# Substitutions in a minibinder against an ArpU family regulator

The starting design is a 90-residue helical minibinder directed at an ArpU family transcriptional regulator from Abiotrophia.

Target sequence (possibly a single domain): MNLFAQLDERATKKRVRSVLEQYRTLKRIAKEPFNSQVTAVYSFEPRSYTGGVSKPIEKHIVRQQAAAREIGFIEEGLSHMENPEQRRILYEKYFDWAQKSDISIYMDLDMSETEFYREVEKALFAYAEVYKSGALLQFKNEASFEDWFGELFE

Starting binder: MKTLAEKIEILREMGEKAQAEVEENPNPYTKESNKERVEAYKLYLEIKKEIEEEEVPEEYREEFAEIRRKYLPDLENGIFFYVKQLEEEQ

Backbone model:
Amino acid sequence: MNLFAQLDERATKKRVRSVLEQYRTLKRIAKEPFNSQVTAVYSFEPRSYTGGVSKPIEKHIVRQQAAAREIGFIEEGLSHMENPEQRRILYEKYFDWAQKSDISIYMDLDMSETEFYREVEKALFAYAEVYKSGALLQFKNEASFEDWFGELFE
Amino acid sequence: MKTLAEKIEILREMGEKAQAEVEENPNPYTKESNKERVEAYKLYLEIKKEIEEEEVPEEYREEFAEIRRKYLPDLENGIFFYVKQLEEEQ
């Protein structure tokens, strides 16, 4: 049975798109300045475990660290893509802080609109293979997977 | 011999462990962790068969549906890569 026949390319690309669309929001969260005015409004609570840092400061730091970790995973996935043109397309569309329009991107790349979106789709699927070693891959249906599994493990 | 409720709880725990690895690890699909996903999937199939072949309380069907929706995609990913890893060792 062909391993790749089990993959749902459409669902996989949808998951990749969802992850990459979060990148800029995560970058903003990771850079978000702590609002010390919020801390000054609340009375200081005793700190039994953390040496005087209030809960709002701790929550802010944890949120920034979680965003920074996910940013790292997203960026590492891009760096593992073998195809430099696909890597550039995803960088321009999802990573670049300039946030160029799709039209600006495909004109800069000397591509037609149709060619650009076709290459975007290919790049999204290629990204799924490298993000956390394939964590975004999606399969077609359970019955096919069960049959494939049974042939190999039972 | 484990009850259906016990099997469901064990599967939930295995699924949660696997998801935590994905959330925390840039390379969550190691051969060893994927082997654990194979065992979880075997348990998943055992529970599925029991639910399909017996009259079970609706709460177990609902709990199983939640586990299926939440954890099955990750188990499938790990098994897919486990097979690929075994083939590469040939």

Binder helices 2 and 3 lie against a hydrophobic patch formed by target F145, W148, F149, L152 and F153. Binder Y41, I79 and V83 rest on it, while F80 reaches target L3, L7, L137 and F139. Alongside, binder K48 and R68 form salt bridges with target E146 and E142, and the loop after helix 1 meets target K132 through A135.

All structures and outcomes are computed rather than measured, with each effect drawn from a comparison of modelled interfaces. Every trial is compared with the baseline, the best design up to that point.

## Trial 1: E24->R and I79->V

Binder E24 grazes target F73, and I79 sits against target F145, W148 and F149. What happens with arginine at 24 and valine at 79?

Result: Predicted binding is stronger, and both substitutions enter the baseline. Each position keeps its partners, though binder F81 loses target S133. Valine may fit the aromatic patch more comfortably, but the contacts do not show which substitution helps.

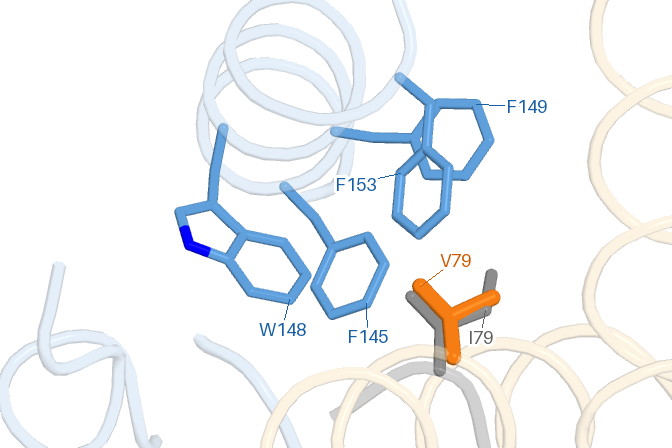
Binder I79->V beside target F145, W148, F149 and F153, with the old side chain gray, the new one orange and target residues blue. Only one of the repeated predictions is pictured each time, with dashes for its possible hydrogen bonds; the discussion ignores those that don't recur across predictions.

## Trial 2: Y41->K

Binder Y41, on helix 2, lies against target F145 and F149. Can lysine take its place?

Result: The variant scores below the baseline and is dropped. K41 keeps F149 but loses F145, and binder R68 no longer nestles against target E142. A flexible, charged chain probably covers the two rings less well than tyrosine.

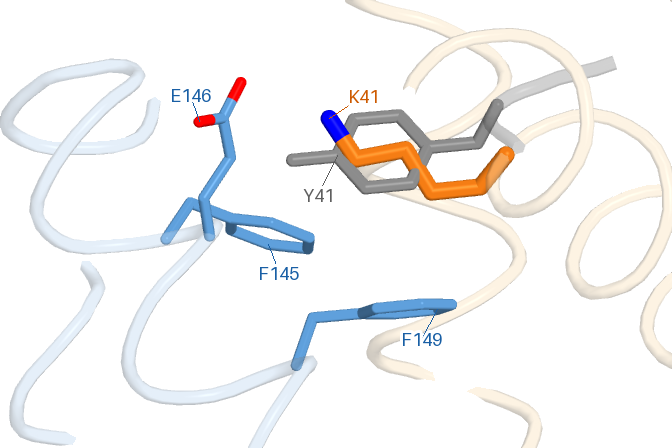
Binder Y41->K with target F145, E146 and F149.

## Trial 3: V79->L and K84->Y

On helix 3, binder V79 meets target F145, W148 and F149, while K84 just brushes target F4. How do leucine and tyrosine fare there?

Result: The pair is computed to be highly unfavorable and is discarded. No reliable bound arrangement emerges, so there are no new contacts to read. Leucine's different branching may suit the site poorly, but tyrosine could also be responsible.

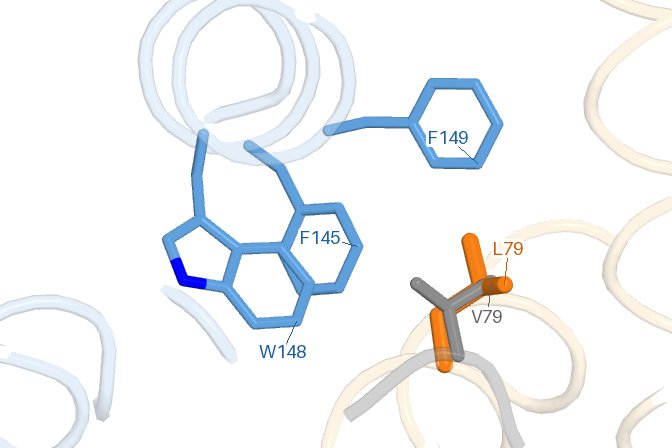
Binder V79->L near target F145, W148 and F149.

## Trial 4: Y29->W and F80->M

Binder Y29, in the loop, touches target S133 and A135, and F80 contacts target L3 and F139. What follows from tryptophan at 29 and methionine at 80?

Result: Predicted binding is much weaker, so the baseline stands. The binder cannot be placed with confidence. Added bulk in the loop, the loss of the ring at 80, or both may be the cause.

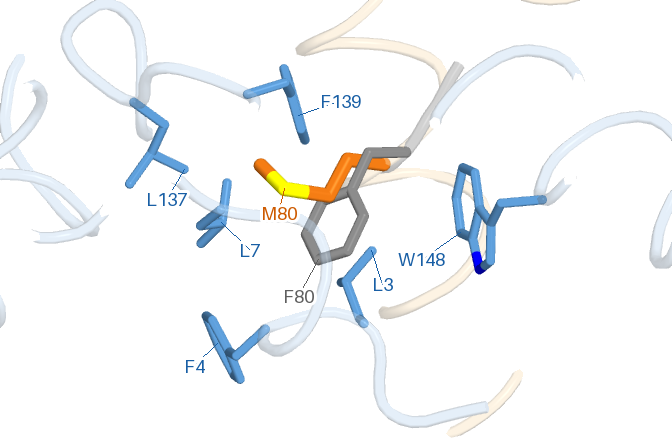
Binder F80->M among target L3, F4, L7, L137, F139 and W148.

## Trial 5: F80->L and F81->W

Next to binder F80 and its partners, target L3 and F139, binder F81 lies along target G134 and L137. What if the first shrinks to leucine and the second grows to tryptophan?

Result: This design ranks much worse and is set aside. Its position on the target is uncertain, and the trial cannot separate the two substitutions.

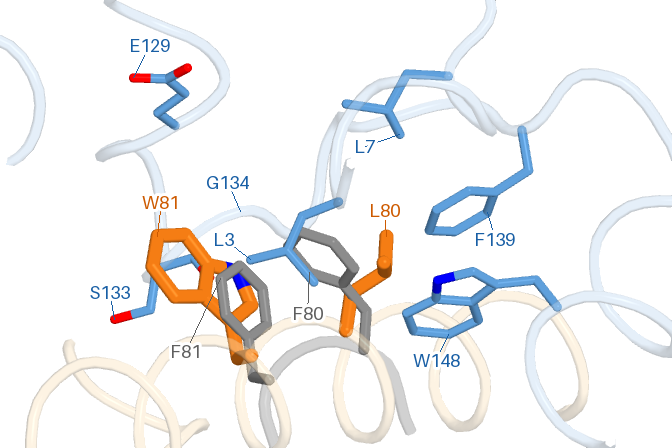
Binder F80->L and F81->W with target L3, L7, E129, S133, G134, F139 and W148.

## Trial 6: R24->E and V79->F

Binder R24 only skims target F73, whereas V79 is set against target F145, W148 and F149. What comes of restoring glutamate at 24 and putting a ring at 79?

Result: The combination is predicted to be harmful and is not kept. E24 still skims F73, and F79 adds target L152 and F153 to its partners. More contacts need not mean a better fit: the ring may crowd the helices, although the charge reversal at 24 could contribute.

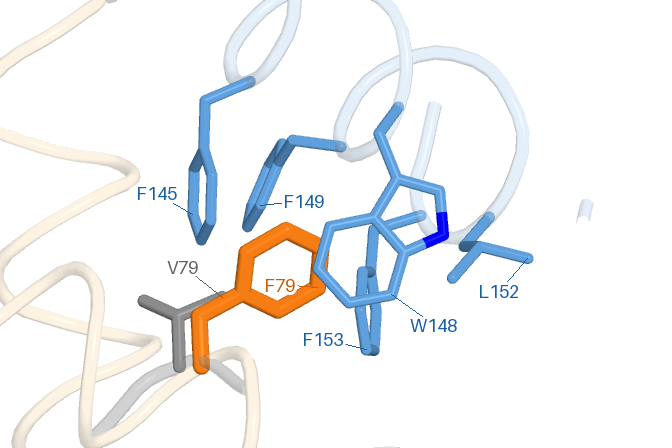
Binder V79->F with target F145, W148, F149, L152 and F153.

## Trial 7: F80->L

Binder F80 touches target L3 and F139. What does leucine do here on its own?

Result: The design scores far below the baseline, and F80 stays. L80 keeps both partners and adds target W148, while binder F81 regains target S133, so no lost contact explains the drop. A broad, flat ring may fill this space better. This substitution alone could account for much of the result in trial 5.

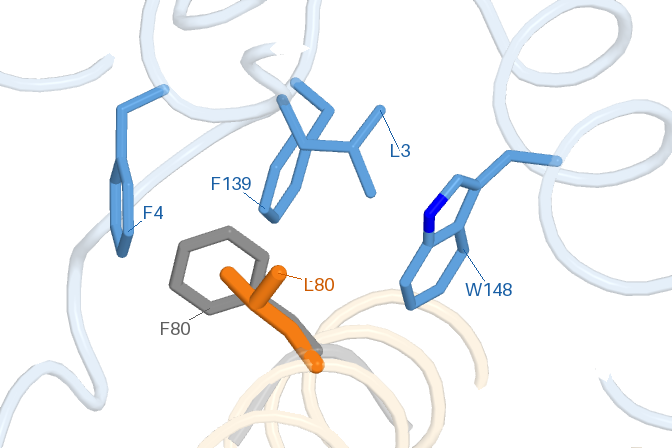
Binder F80->L beside target L3, F4, F139 and W148.

## Trial 8: F80->M and V83->F

Binder F80 meets target L3 and F139, and one helical turn along, V83 meets target W148, L152 and F153. How do methionine at 80 and phenylalanine at 83 compare?

Result: Predicted binding is weaker, and neither is adopted. M80 retains both partners, but F83 loses W148. The larger residue may not settle where valine does, and methionine again removes the ring at 80, so either could matter.

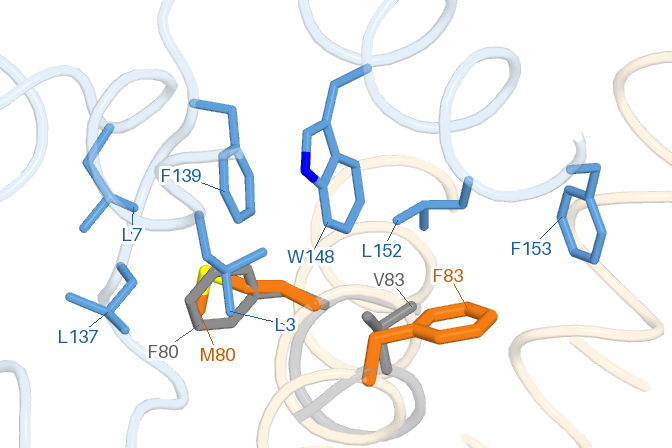
Binder F80->M and V83->F with target L3, L7, L137, F139, W148, L152 and F153.

## Trial 9: N27->D and Y82->W

Binder N27 hydrogen-bonds to target S133, and Y82 leans on target F153. What is the effect of aspartate at 27 and tryptophan at 82?

Result: The pair is predicted to be harmless but brings no gain, so the baseline is unchanged. D27 keeps the hydrogen bond and W82 keeps F153, although binder V83 loses touch with that ring. Each replacement seems able to do its predecessor's job.

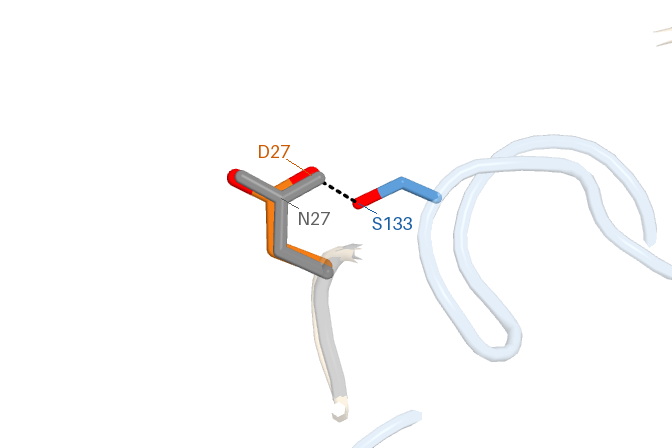
Binder N27->D next to target S133.

## Trial 10: E23->V

Binder E23, on helix 1, makes glancing contact with target R69, F73 and K132. Does valine change anything?

Result: The variant scores about level with the baseline and is not carried forward. V23 still grazes F73 and K132, though not R69. The position is probably too peripheral for its charge to count for much.

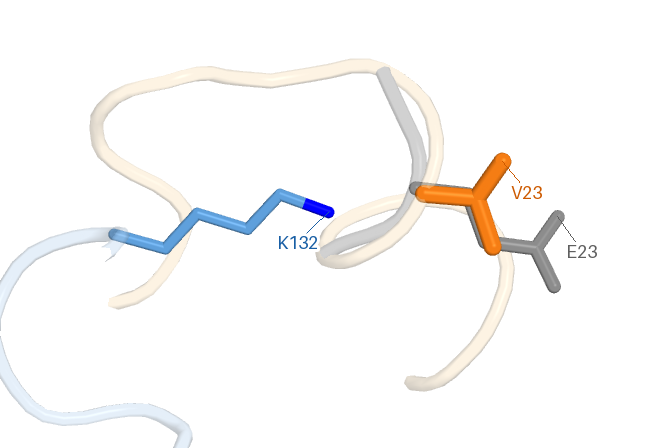
Binder E23->V near target K132.

## Trial 11: Y41->M and K48->R

Binder Y41 covers target F145 and F149, while K48 forms salt bridges with target E142 and E146. How do methionine at 41 and arginine at 48 perform?

Result: Together they are computed to be strongly unfavorable and are rejected. The complex has no dependable arrangement. Arginine preserves the charge, making the lost ring at 41 the likelier cause, though that is not isolated.

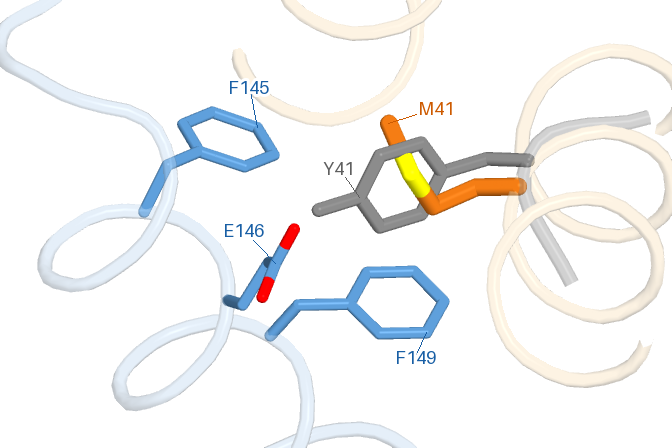
Binder Y41->M with target F145, E146 and F149.

## Trial 12: P73->E

Binder P73, in helix 3, lies just within reach of target R15. What does glutamate do there?

Result: Predicted binding is essentially unchanged, and the baseline keeps proline. E73 forms a salt bridge with R15, and binder N77 gains contact with target F139. A charge pair at the rim may earn little because water competes for both partners.

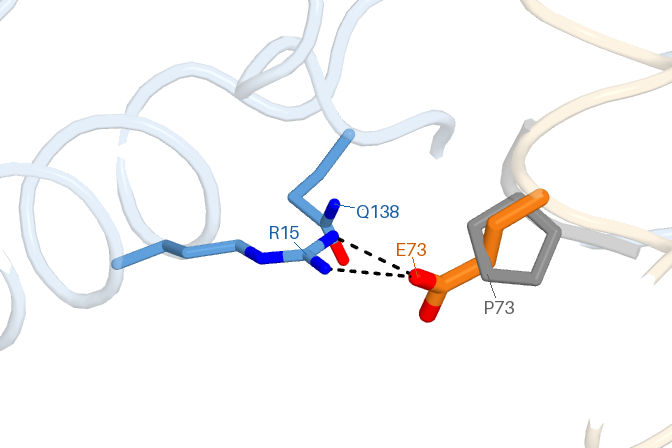
Binder P73->E with target R15 and Q138.

## Trial 13: Y41->H and V79->R

Binder Y41 and V79 share target F145 and F149, and V79 also touches target W148. What happens with histidine at 41 and arginine at 79?

Result: The design ranks much worse and is abandoned. No trustworthy placement is found. Both substitutions bring polar groups to a hydrophobic surface, where burying them is probably costly.

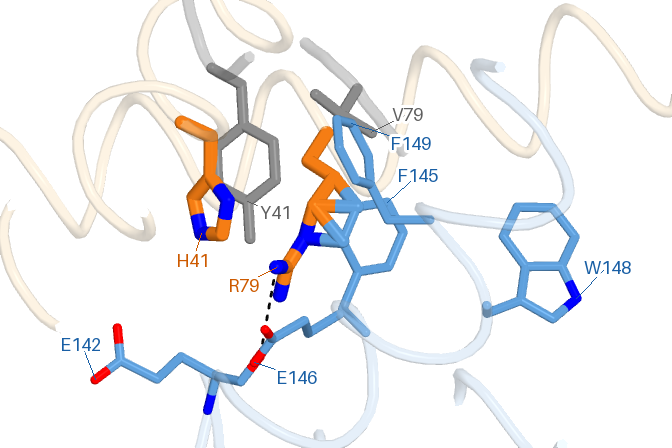
Binder V79->R and Y41->H with target E142, F145, E146, W148 and F149.

## Trial 14: F80->Y and F81->I

Binder F80 contacts target L3 and F139, and F81 contacts target G134 and L137. Where do tyrosine at 80 and isoleucine at 81 lead?

Result: The pair is predicted to be helpful and becomes part of the baseline. Y80 hydrogen-bonds to the backbone of target L3 and touches L3, L7, L137, F139 and F145, while I81 keeps only G134. Binder Y44 and K48 lose their polar links to target E142. Keeping a ring at 80 while extending its reach may explain the gain, but the share due to I81 is unknown.

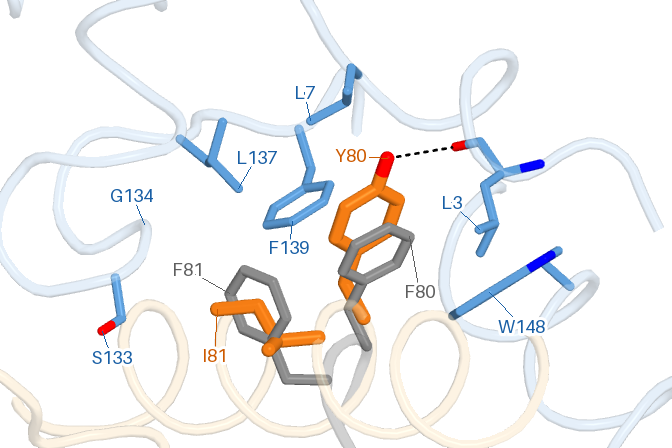
Binder F80->Y and F81->I with target L3, L7, S133, G134, L137, F139 and W148.

## Trial 15: N25->A and Y41->D

Binder N25, in the loop, lightly touches target F73 and K132, and Y41 rests on target F145 and F149. What do alanine at 25 and aspartate at 41 bring?

Result: The variant scores far below the baseline and is dropped. Its binding arrangement is unresolved. Aspartate is the likelier cause, since it swaps a ring for a negative charge beside hydrophobic residues and near target E146, but alanine is not tested separately.

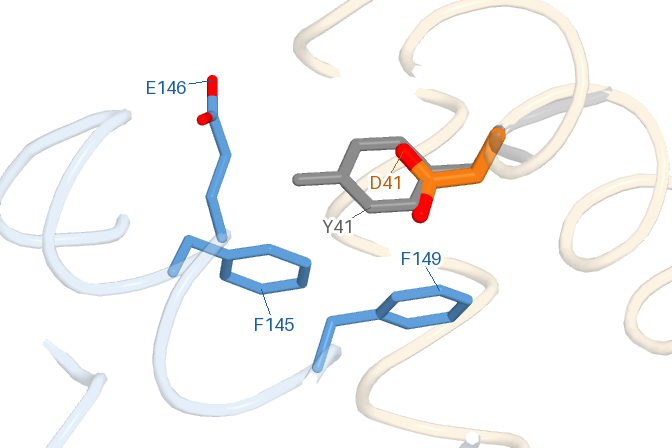
Binder Y41->D, laid onto the earlier design's pose, with target F145, E146 and F149.

## Trial 16: E76->W

Binder E76, on helix 3, lies against target F139 and F145. How does tryptophan fare?

Result: Predicted binding is stronger, and W76 is kept. It retains both partners and adds target N141 and E142. Binder Y44 and K48 recover their links to E142, while Y80 loses its hydrogen bond to target L3. A large ring probably suits the two phenylalanines better than a carboxylate, and it removes a negative charge near E142.

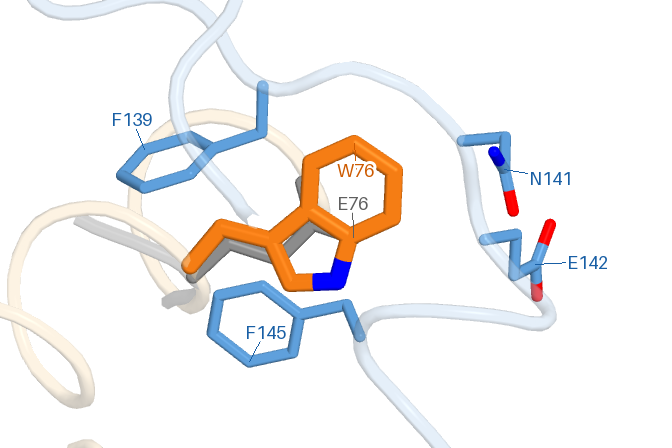
Binder E76->W with target F139, N141, E142 and F145.

## The final design

The best design overall comes from trial 16 and carries E24->R, E76->W, I79->V, F80->Y and F81->I. Its predicted binding is much stronger than that of the starting design, and its interface is modelled with confidence.

Final binder: MKTLAEKIEILREMGEKAQAEVERNPNPYTKESNKERVEAYKLYLEIKKEIEEEEVPEEYREEFAEIRRKYLPDLWNGVYIYVKQLEEEQ

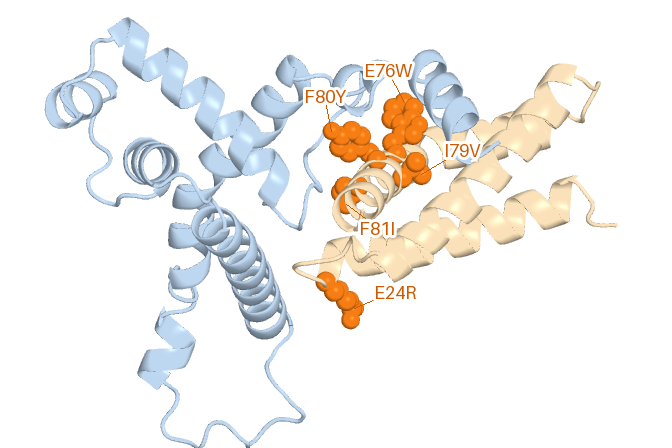
The whole final complex, with the target pale blue, the binder pale orange and side chains that differ from the start as orange spheres.

## What this target wants

The predictions favor aromatic side chains at binder positions 41, 76 and 80: tyrosine over target F145 and F149, tryptophan against target F139 and F145, and tyrosine or phenylalanine toward target L3 and F139. Compact valines at binder 79 and 83 appear to suit the patch around target W148, although alternatives are tried only in pairs.

Around this core, the best model keeps binder Y44, K48 and R68 facing the acidic edge at target E142 and E146, and the loop against target K132 through A135. Binder positions 23, 27, 73 and 82 tolerate the substitutions tried, without predicted benefit.

The predictions argue against giving up the ring at binder 80 or the tyrosine at 41 and, more tentatively, against bulk or charge at 79 and bulk at 83. An extra contact or a salt bridge at the rim is not by itself a sign of stronger predicted binding.